Antibody recognition of a fungal CFEM domain

The target was a CFEM domain-containing protein from Hypocreomycetidae, possibly one domain of a longer chain.

Target sequence: MHFTAAIVAFCAIAVSAQDLSNLPMCAQPCFKEKFSLSGCKDQSDYACLCQSKDYLNAVTDCVMGDCPIPDALATRQWAADKCKAAGHPI

The site combined helical residues, among them the acidic D61 and D66, the nonpolar M64, I69 and L73, and the basic R76, with the loop residues C67, P68 and I90. The binder was an antibody Fv.

Starting design: VH: QVQLVQSGAEVKKPGSSVKVSCKASGGTFEGRHYGWVRQAPGQGLEWVGSVYRRSGEANYARKFQGRVTITADKSSNIAYMELTSLRFEDTAVYYCARSLEAGATISQLLLAIGYAVWGQGTTVTVSS VL: QSALTQPPSASGSPGQSVTISCTGTYNDDIDLELVSWYQQHAGKVPKLMIFEVSYRPSGVPDRFSGSKSGNTASLTVSGLQAEDEADYYCSSIDLIKDTRVFGGGTKLTVL

Predicted complex (target, then binder):
């Protein structure tokens, strides 16, 4: 497992550390567990991940079921910011 | 198409308890936020509480704190609401509901914080 | 008393527009950016008409629209039709308490 730091996967986004402070712990398993739906080779490849509708839909369903509403909203903002920074606004 | 099917009507005495079930049919309970809303005769909608599927944690309206327990059984796709120490004013239709099931992306994670899918309602009558 | 205040009634004639308000009760805990609106015909289950201020679920006619200004959200029904006669509820989230609240409801009468 490379990537508690890689879900936090913040090498690119750690340059933007403020954005990372908004990802709630309840949402982190959603991104990890749904990765296989992405068709992407690398869990840090946000350009690929942000273009995978199956992945994003699956993460959305997971977060909506597993997170308190304030955390789900923070996750939405976090993902929007991350994908915008990757050049694929969602 | 997901449907929510609730248990049948209940007639209860004051001081007793009621447990209402809500089964997701035509889909799964997975990945959605379930809530309970009640409506007394001639009155408006009143939120009772909700349950978060993964943690099993529930959150309740203040007036029900201590009397309500909302749970989810992932293996059967059934959610439950149990209300104890029943009073005459607990007479109502009790609805289960869940958020919008849409193919939204996470940026369009319009969390559908509104309840888009509703069960048929369970009438609970508290009568001596 | 609800943290969201609606007028108890509203009315209009067929073809007109009617606007129903939903006002926060001087409490910043309720986030009107998250407001949703429900229609309920007598004896029926509620139906989600608008969510997140202005979005319509699939199957809701575009004559139903939502907006927000300051601490007031609004539902507008244009081209009023007889079947629009129903009770309408706003609802939103207290993000501090992680709770929901419904407004008291508005009975819309089509004259």
């Amino acid at each position: 497992m490379h990537f508690t730091a890689a879900i936090v996967a913040f090498c690119a986004i750690a340059v933007s550390a403020q954005d990372l402070s908004n990802l709630p712990m309840c949402a982190q398993p959603c991104f990890k567990e749904k990765f296989s739906l992405s068709g992407c080779k690398d869990q840090s490849d946000y350009a690929c991940l942000c273009q995978s509708k199956d992945y994003l839909n699956a993460v959305t369903d997971c977060v909506m079921g597993d997170c308190p509403i304030p955390d789900a909203l923070a996750t939405r903002q976090w993902a929007a910011d991350k994908c915008k920074a990757a050049g694929h606004p969602i | 198409q997901v449907q929510l099917v609730q248990s049948g009507a209940e007639v209860k005495k004051p001081g007793s308890s009621v447990k209402v079930s809500c089964k997701a049919s035509g889909g799964t309970f997975e990945g959605r936020h379930y809530g309970w809303v009640r409506q007394a005769p001639g009155q408006g909608l009143e939120w009772v509480g909700s349950v978060y599927r993964r943690s099993g944690e529930a959150n309740y309206a203040r007036k029900f704190q201590g009397r309500v327990t909302i749970t989810a059984d992932k293996s059967s796709n059934i959610a439950y609401m149990e209300l104890t120490s029943l009073r005459f004013e607990d007479t109502a239709v009790y609805y289960c509901a869940r958020s919008l099931e849409a193919g939204a992306t996470i940026s369009q994670l319009l969390l559908a914080i509104g309840y888009a899918v509703w069960g048929q309602g369970t009438t609970v009558t508290v009568s001596s | 008393q609800s943290a969201l205040t609606q007028p108890p009634s509203a009315s209009g004639s067929p073809g007109q527009s009617v606007t129903i308000s939903c006002t926060g009760t001087y409490n910043d805990d309720i986030d009107l950016e998250l407001v949703s609106w429900y229609q309920q015909h007598a004896g029926k289950v509620p139906k989600l008409m608008i969510f997140e201020v202005s979005y319509r679920p699939s199957g809701v006619p575009d004559r139903f629209s939502g907006s927000k200004s300051g601490n007031t959200a609004s539902l507008t029904v244009s081209g009023l039709q007889a079947e629009d006669e129903a009770d309408y509820y706003c609802s939103s989230i207290d993000l501090i308490k992680d709770t929901r609240v419904f407004g008291g409801g508005t009975k819309l009468t089509v004259l």

Heavy and light chain residues carry the prefixes H: and L:, target residues have none, and numbering is sequential along each chain. All structures and binding effects described here were computed, not measured.

1. H:R54H replaced a CDR-H2 arginine that formed salt bridges with E33 and D66. Predicted binding was essentially unchanged, and the starting design remained the running best. Histidine still lay against D66 but made neither bridge, suggesting that these charge pairs were dispensable in this setting.

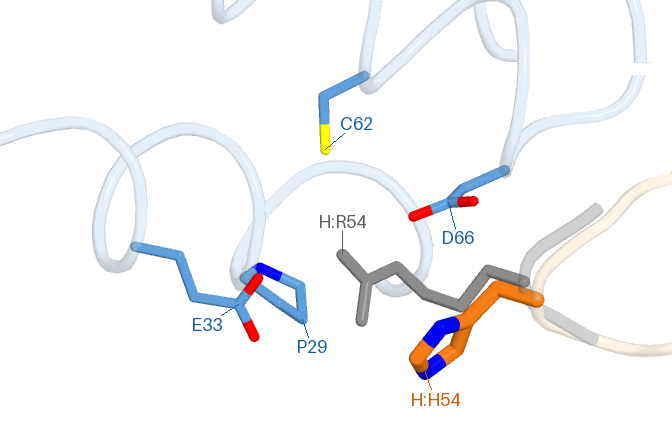
H:R54H near P29, E33, C62 and D66, with the old side chain gray, the new one orange and target residues blue. Only one of the repeated predictions is pictured each time, with dashes for its possible hydrogen bonds; only those that persist from model to model count as bonds in the text.

2. H:T105S removed a methyl group from a CDR-H3 residue resting on L56. The calculation had no clear preference, so threonine stayed. Serine only grazed N57, and new contacts at H:Y52 and H:I106 may have offset the lost packing.

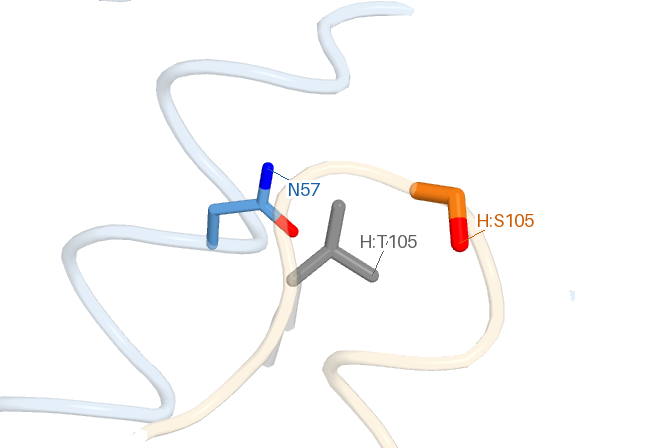
H:T105S beside N57, with the old binder laid onto the new pose.

3. H:R32Y + H:R54S replaced two arginines, the first paired with D61 and the second with E33 and D66. The variant was a comparable predicted binder and was not kept. Tyrosine brushed M64 and G65, while H:S54 hydrogen-bonded to D66 and, through its backbone, to G65. These bonds may have partly compensated for the missing salt bridges, although H:E101 now lay near the like-charged D61.

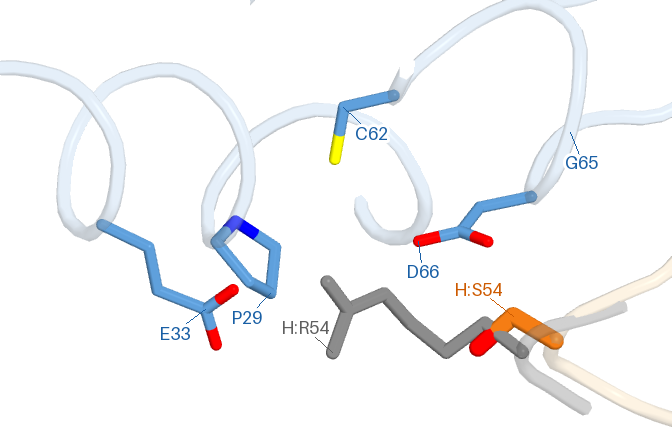
H:R54S with P29, E33, C62, G65 and D66.

4. L:D98L altered a CDR-L3 aspartate in marginal contact with P68, I69 and P70. Expected binding stayed level, and aspartate was retained. Leucine packed against P70, a natural nonpolar partner, but one small contact was apparently insufficient to matter.

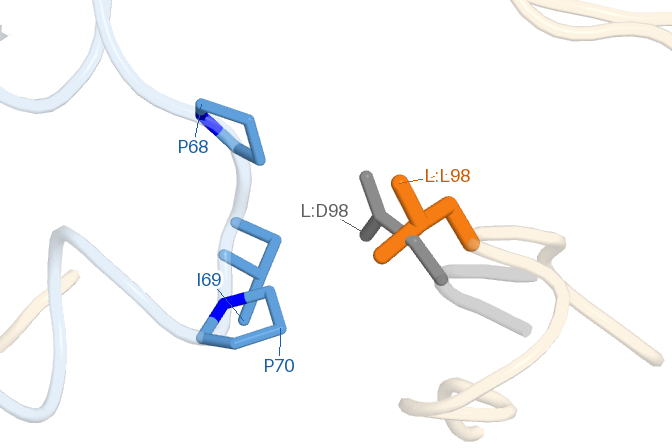
L:D98L beside P68, I69 and P70.

5. H:L109R + L:L95Y exchanged two leucines. The first lay against T60 and R76, hydrogen-bonding to R76 through its backbone, and the second covered I69, P70 and L73. The pair was predicted to impair binding and was dropped. No reliable pose emerged. Repulsion from R76 or crowding by tyrosine was plausible, but neither was tested separately.

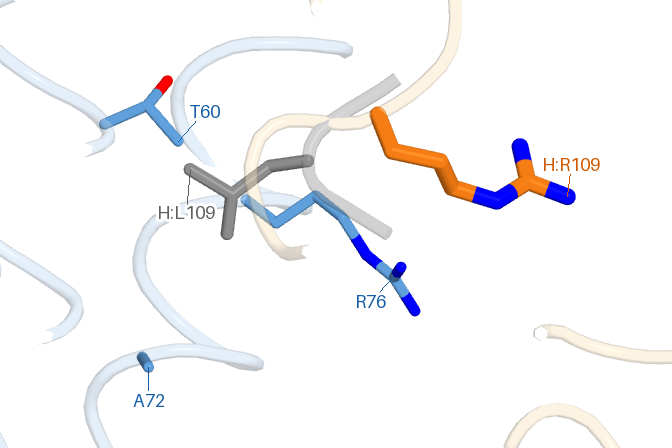
H:L109R with T60, A72 and R76.

6. H:R32V + H:Y52F + H:I106L + H:L111F changed four contacting residues. H:R32 had paired with D61, and H:Y52 had rested on C67 and P68. H:I106 had touched F31 and A79 and made a backbone hydrogen bond to T60, while H:L111 had covered M64, A72 and L73. The variant was neither favored nor disfavored by the calculation and was set aside. H:F52 preserved its contacts and H:F111 spread over T60, M64, A72 and R76, but H:V32 scarcely reached the target and H:L106 had no stable contact. Gains and losses may have cancelled.

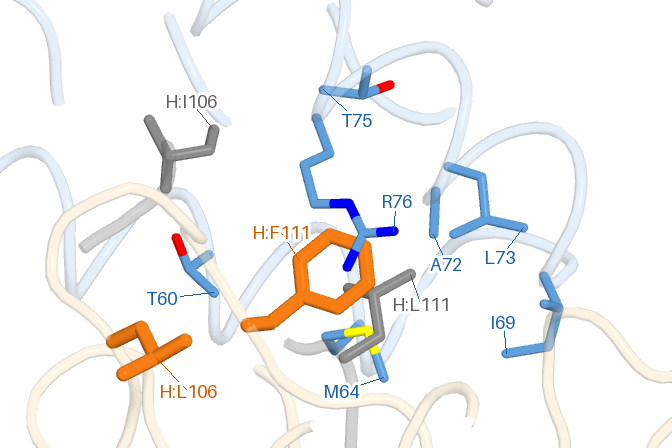
H:L111F and H:I106L with T60, M64, A72, L73 and R76.

7. H:R32Y alone replaced the CDR-H1 arginine paired with D61. This was a better predicted binder and became the running best. Tyrosine packed against D61, while H:Q108 reached K53 and H:L109 exchanged T60 for A80. A broad ring may have suited this surface better than a flexible cation. The absence of this gain in variant 3 suggested that H:R54S had carried a cost.

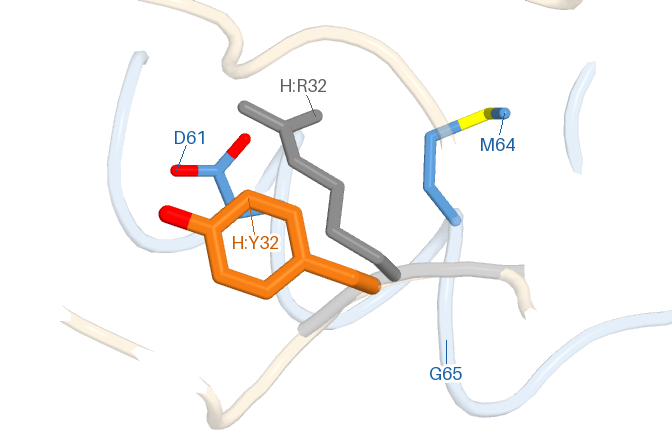
H:R32Y beside D61, M64 and G65.

8. H:R54K + L:D98F replaced the arginine that touched P29 and bridged E33 and D66, together with an aspartate now packed on P68 and P70 and hydrogen-bonded to the I69 backbone. The variant was expected to be a much weaker binder and was discarded. Its pose could not be established with confidence. Lysine kept the charge, so arginine's shape may have mattered, but the bulky phenylalanine could equally have been responsible.

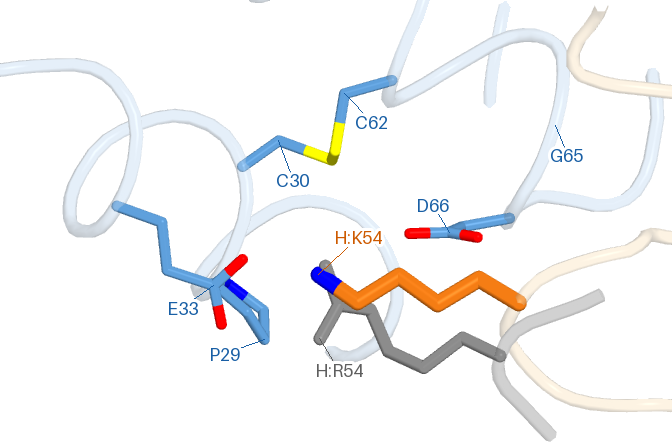
H:R54K near P29, E33, G65 and D66, with the variant laid onto the earlier design's pose.

9. H:E57R reversed the charge of a CDR-H2 residue that lacked a stable target contact. The calculation favored it, and it was carried forward. Arginine only skimmed P68, but the pose shifted. H:Y32 gained M64 and G65, and H:Y52 left C67 and hydrogen-bonded to the I69 backbone, while H:H33 and H:R53 each lost a contact. The benefit was probably indirect, perhaps reflecting a better charge match to the acidic part of the site.

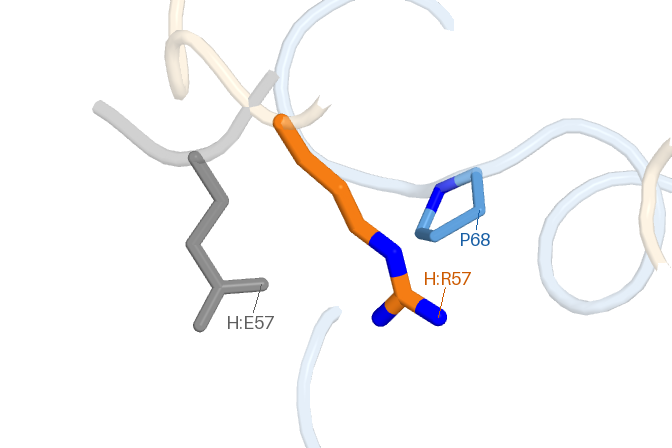
H:E57R beside P68.

10. H:T105G + H:S107A + H:L109I + H:A112M remodelled CDR-H3. H:T105 had lightly touched N57 and T60, H:S107 had rested on I90 and H:L109 on R76, and H:A112 had just reached M64. The set was predicted to improve binding and became the running best. The H:G105 backbone hydrogen-bonded to N57 and T60, while H:A107 grazed R76. H:I109 covered V63, M64, A72, L73 and R76, and H:M112 met M64, I69 and A72. H:L111 gave up A72, L73 and R76, while H:I106 gained I90 and H:I113 gained L73. The loop seemed to fill the nonpolar surface more completely, though no single replacement could be credited.

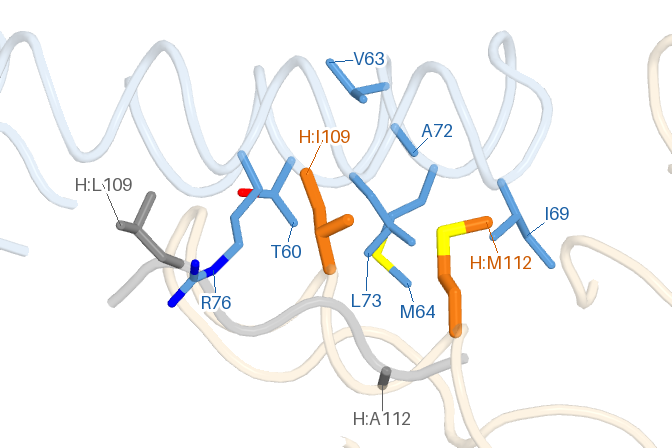
H:L109I and H:A112M with V63, M64, I69, A72, L73 and R76, the old binder laid onto the new pose.

11. H:G31Y + H:Q108K replaced a glycine with no persistent contact and a glutamine at the edge of M64. The result was expected to be a stronger binder, and both replacements were kept. H:Y31 packed on D61, while H:K108 lay across T60 and M64 and formed a salt bridge with D61. H:Y32 and H:R54 lost their polar links to that aspartate. Lysine plausibly suited both the nonpolar surface and the adjacent charge, although its share of the gain was unknown.

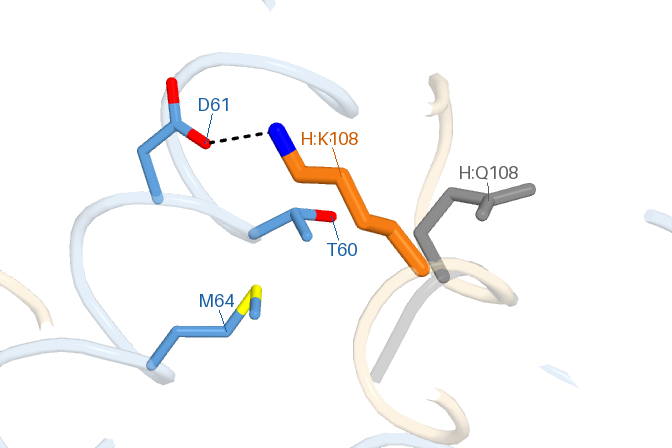
H:Q108K with T60, D61 and M64.

12. H:R54S + H:A104G shortened the arginine that lay on G65 and paired with D66, and an alanine that grazed N57. The calculation strongly disfavored the pair, and the running best stood. H:S54 hardly reached G65 or D66, while H:G104 remained marginal at N57. The salt bridge may have mattered more in this pose than at the start, or glycine may have loosened CDR-H3.

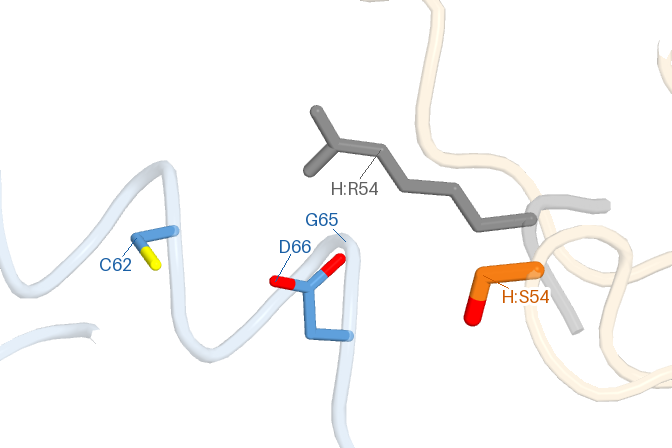
H:R54S near C62, G65 and D66.

13. H:H33F + H:R54S + H:S99G + H:K108L replaced a histidine packed on I69, the arginine at G65 and D66, a serine without stable contact, and the lysine spanning T60, M64 and D61. This much poorer predicted binder was not kept. It adopted a different pose, with H:F33 grazing D61, H:S54 packed and backbone-bonded there, and H:L108 against L56 and T60. H:G99 remained out of contact. Losing both salt bridges could have unseated the antibody, but the four effects were inseparable.

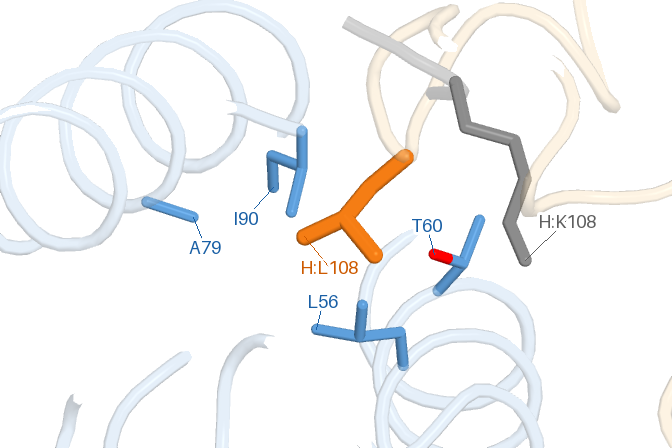
H:K108L with L56, T60, A79 and I90, the old binder laid onto the new pose.

14. L:I30V trimmed a CDR-L1 residue that made no lasting contact. Predicted binding hardly moved, and isoleucine stayed. Valine was likewise clear of the target, which probably explained the indifference.

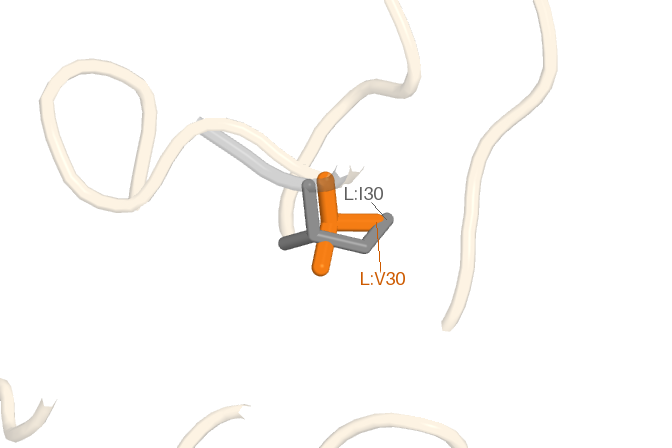
L:I30V, with no target residue close enough to be drawn.

15. H:H33F alone replaced the CDR-H1 histidine against I69. It was predicted to impair binding severely and was not adopted. Phenylalanine packed on M64 instead, and H:Y52 abandoned P68 and I69, including its hydrogen bond, for D61 and M64. The smaller, polar histidine probably helped hold this arrangement in place. This replacement could therefore have accounted for much of the loss in variant 13.

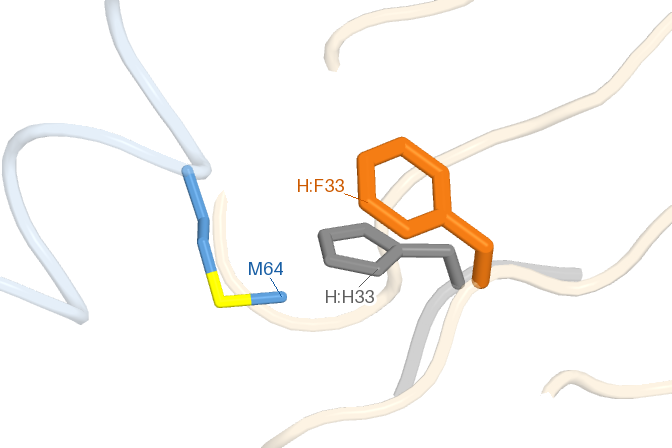
H:H33F beside M64, with the old binder laid onto the new pose.

The best design overall was variant 11, carrying H:G31Y + H:R32Y + H:E57R + H:T105G + H:S107A + H:Q108K + H:L109I + H:A112M. It was a far better predicted binder than the starting design, with a confidently modelled interface.

Final design: VH: QVQLVQSGAEVKKPGSSVKVSCKASGGTFEYYHYGWVRQAPGQGLEWVGSVYRRSGRANYARKFQGRVTITADKSSNIAYMELTSLRFEDTAVYYCARSLEAGAGIAKILLMIGYAVWGQGTTVTVSS VL: QSALTQPPSASGSPGQSVTISCTGTYNDDIDLELVSWYQQHAGKVPKLMIFEVSYRPSGVPDRFSGSKSGNTASLTVSGLQAEDEADYYCSSIDLIKDTRVFGGGTKLTVL

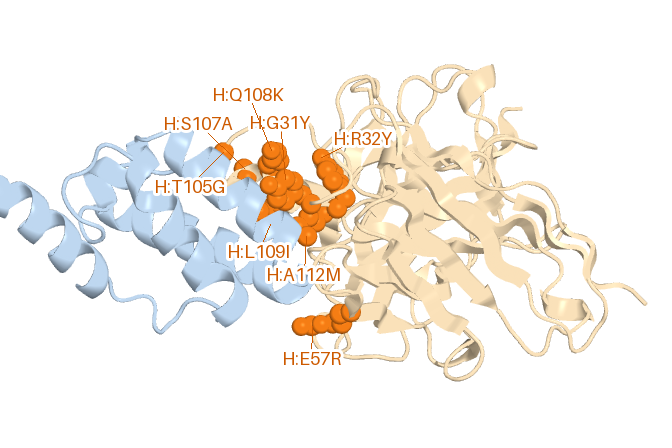
The whole final complex, with the target pale blue, the binder pale orange and side chains that differ from the start as orange spheres.

The predictions favored a CDR-H3 that covered the target's nonpolar surface with aliphatic side chains. H:I109, H:M112 and H:I113 together spanned V63, M64, I69, A72 and L73, while H:I106 reached A79 and I90. Backbone hydrogen bonds from H:G105 and H:I106 secured N57 and T60, and L:L34, L:L95 and L:D98 bordered L73 and P70.

Around the acidic residues, the calculation preferred tyrosines at H:31 and H:32 and positive side chains, with H:K108 facing D61, H:R54 facing D66 and H:R57 beside P68. H:H33 and H:Y52 held I69. The clearest replacement to avoid was phenylalanine at H:33. Less certain, because they were disfavored only in combinations, were lysine or serine at H:54, glycine at H:104, arginine at H:109 and aromatic residues at L:95 or L:98.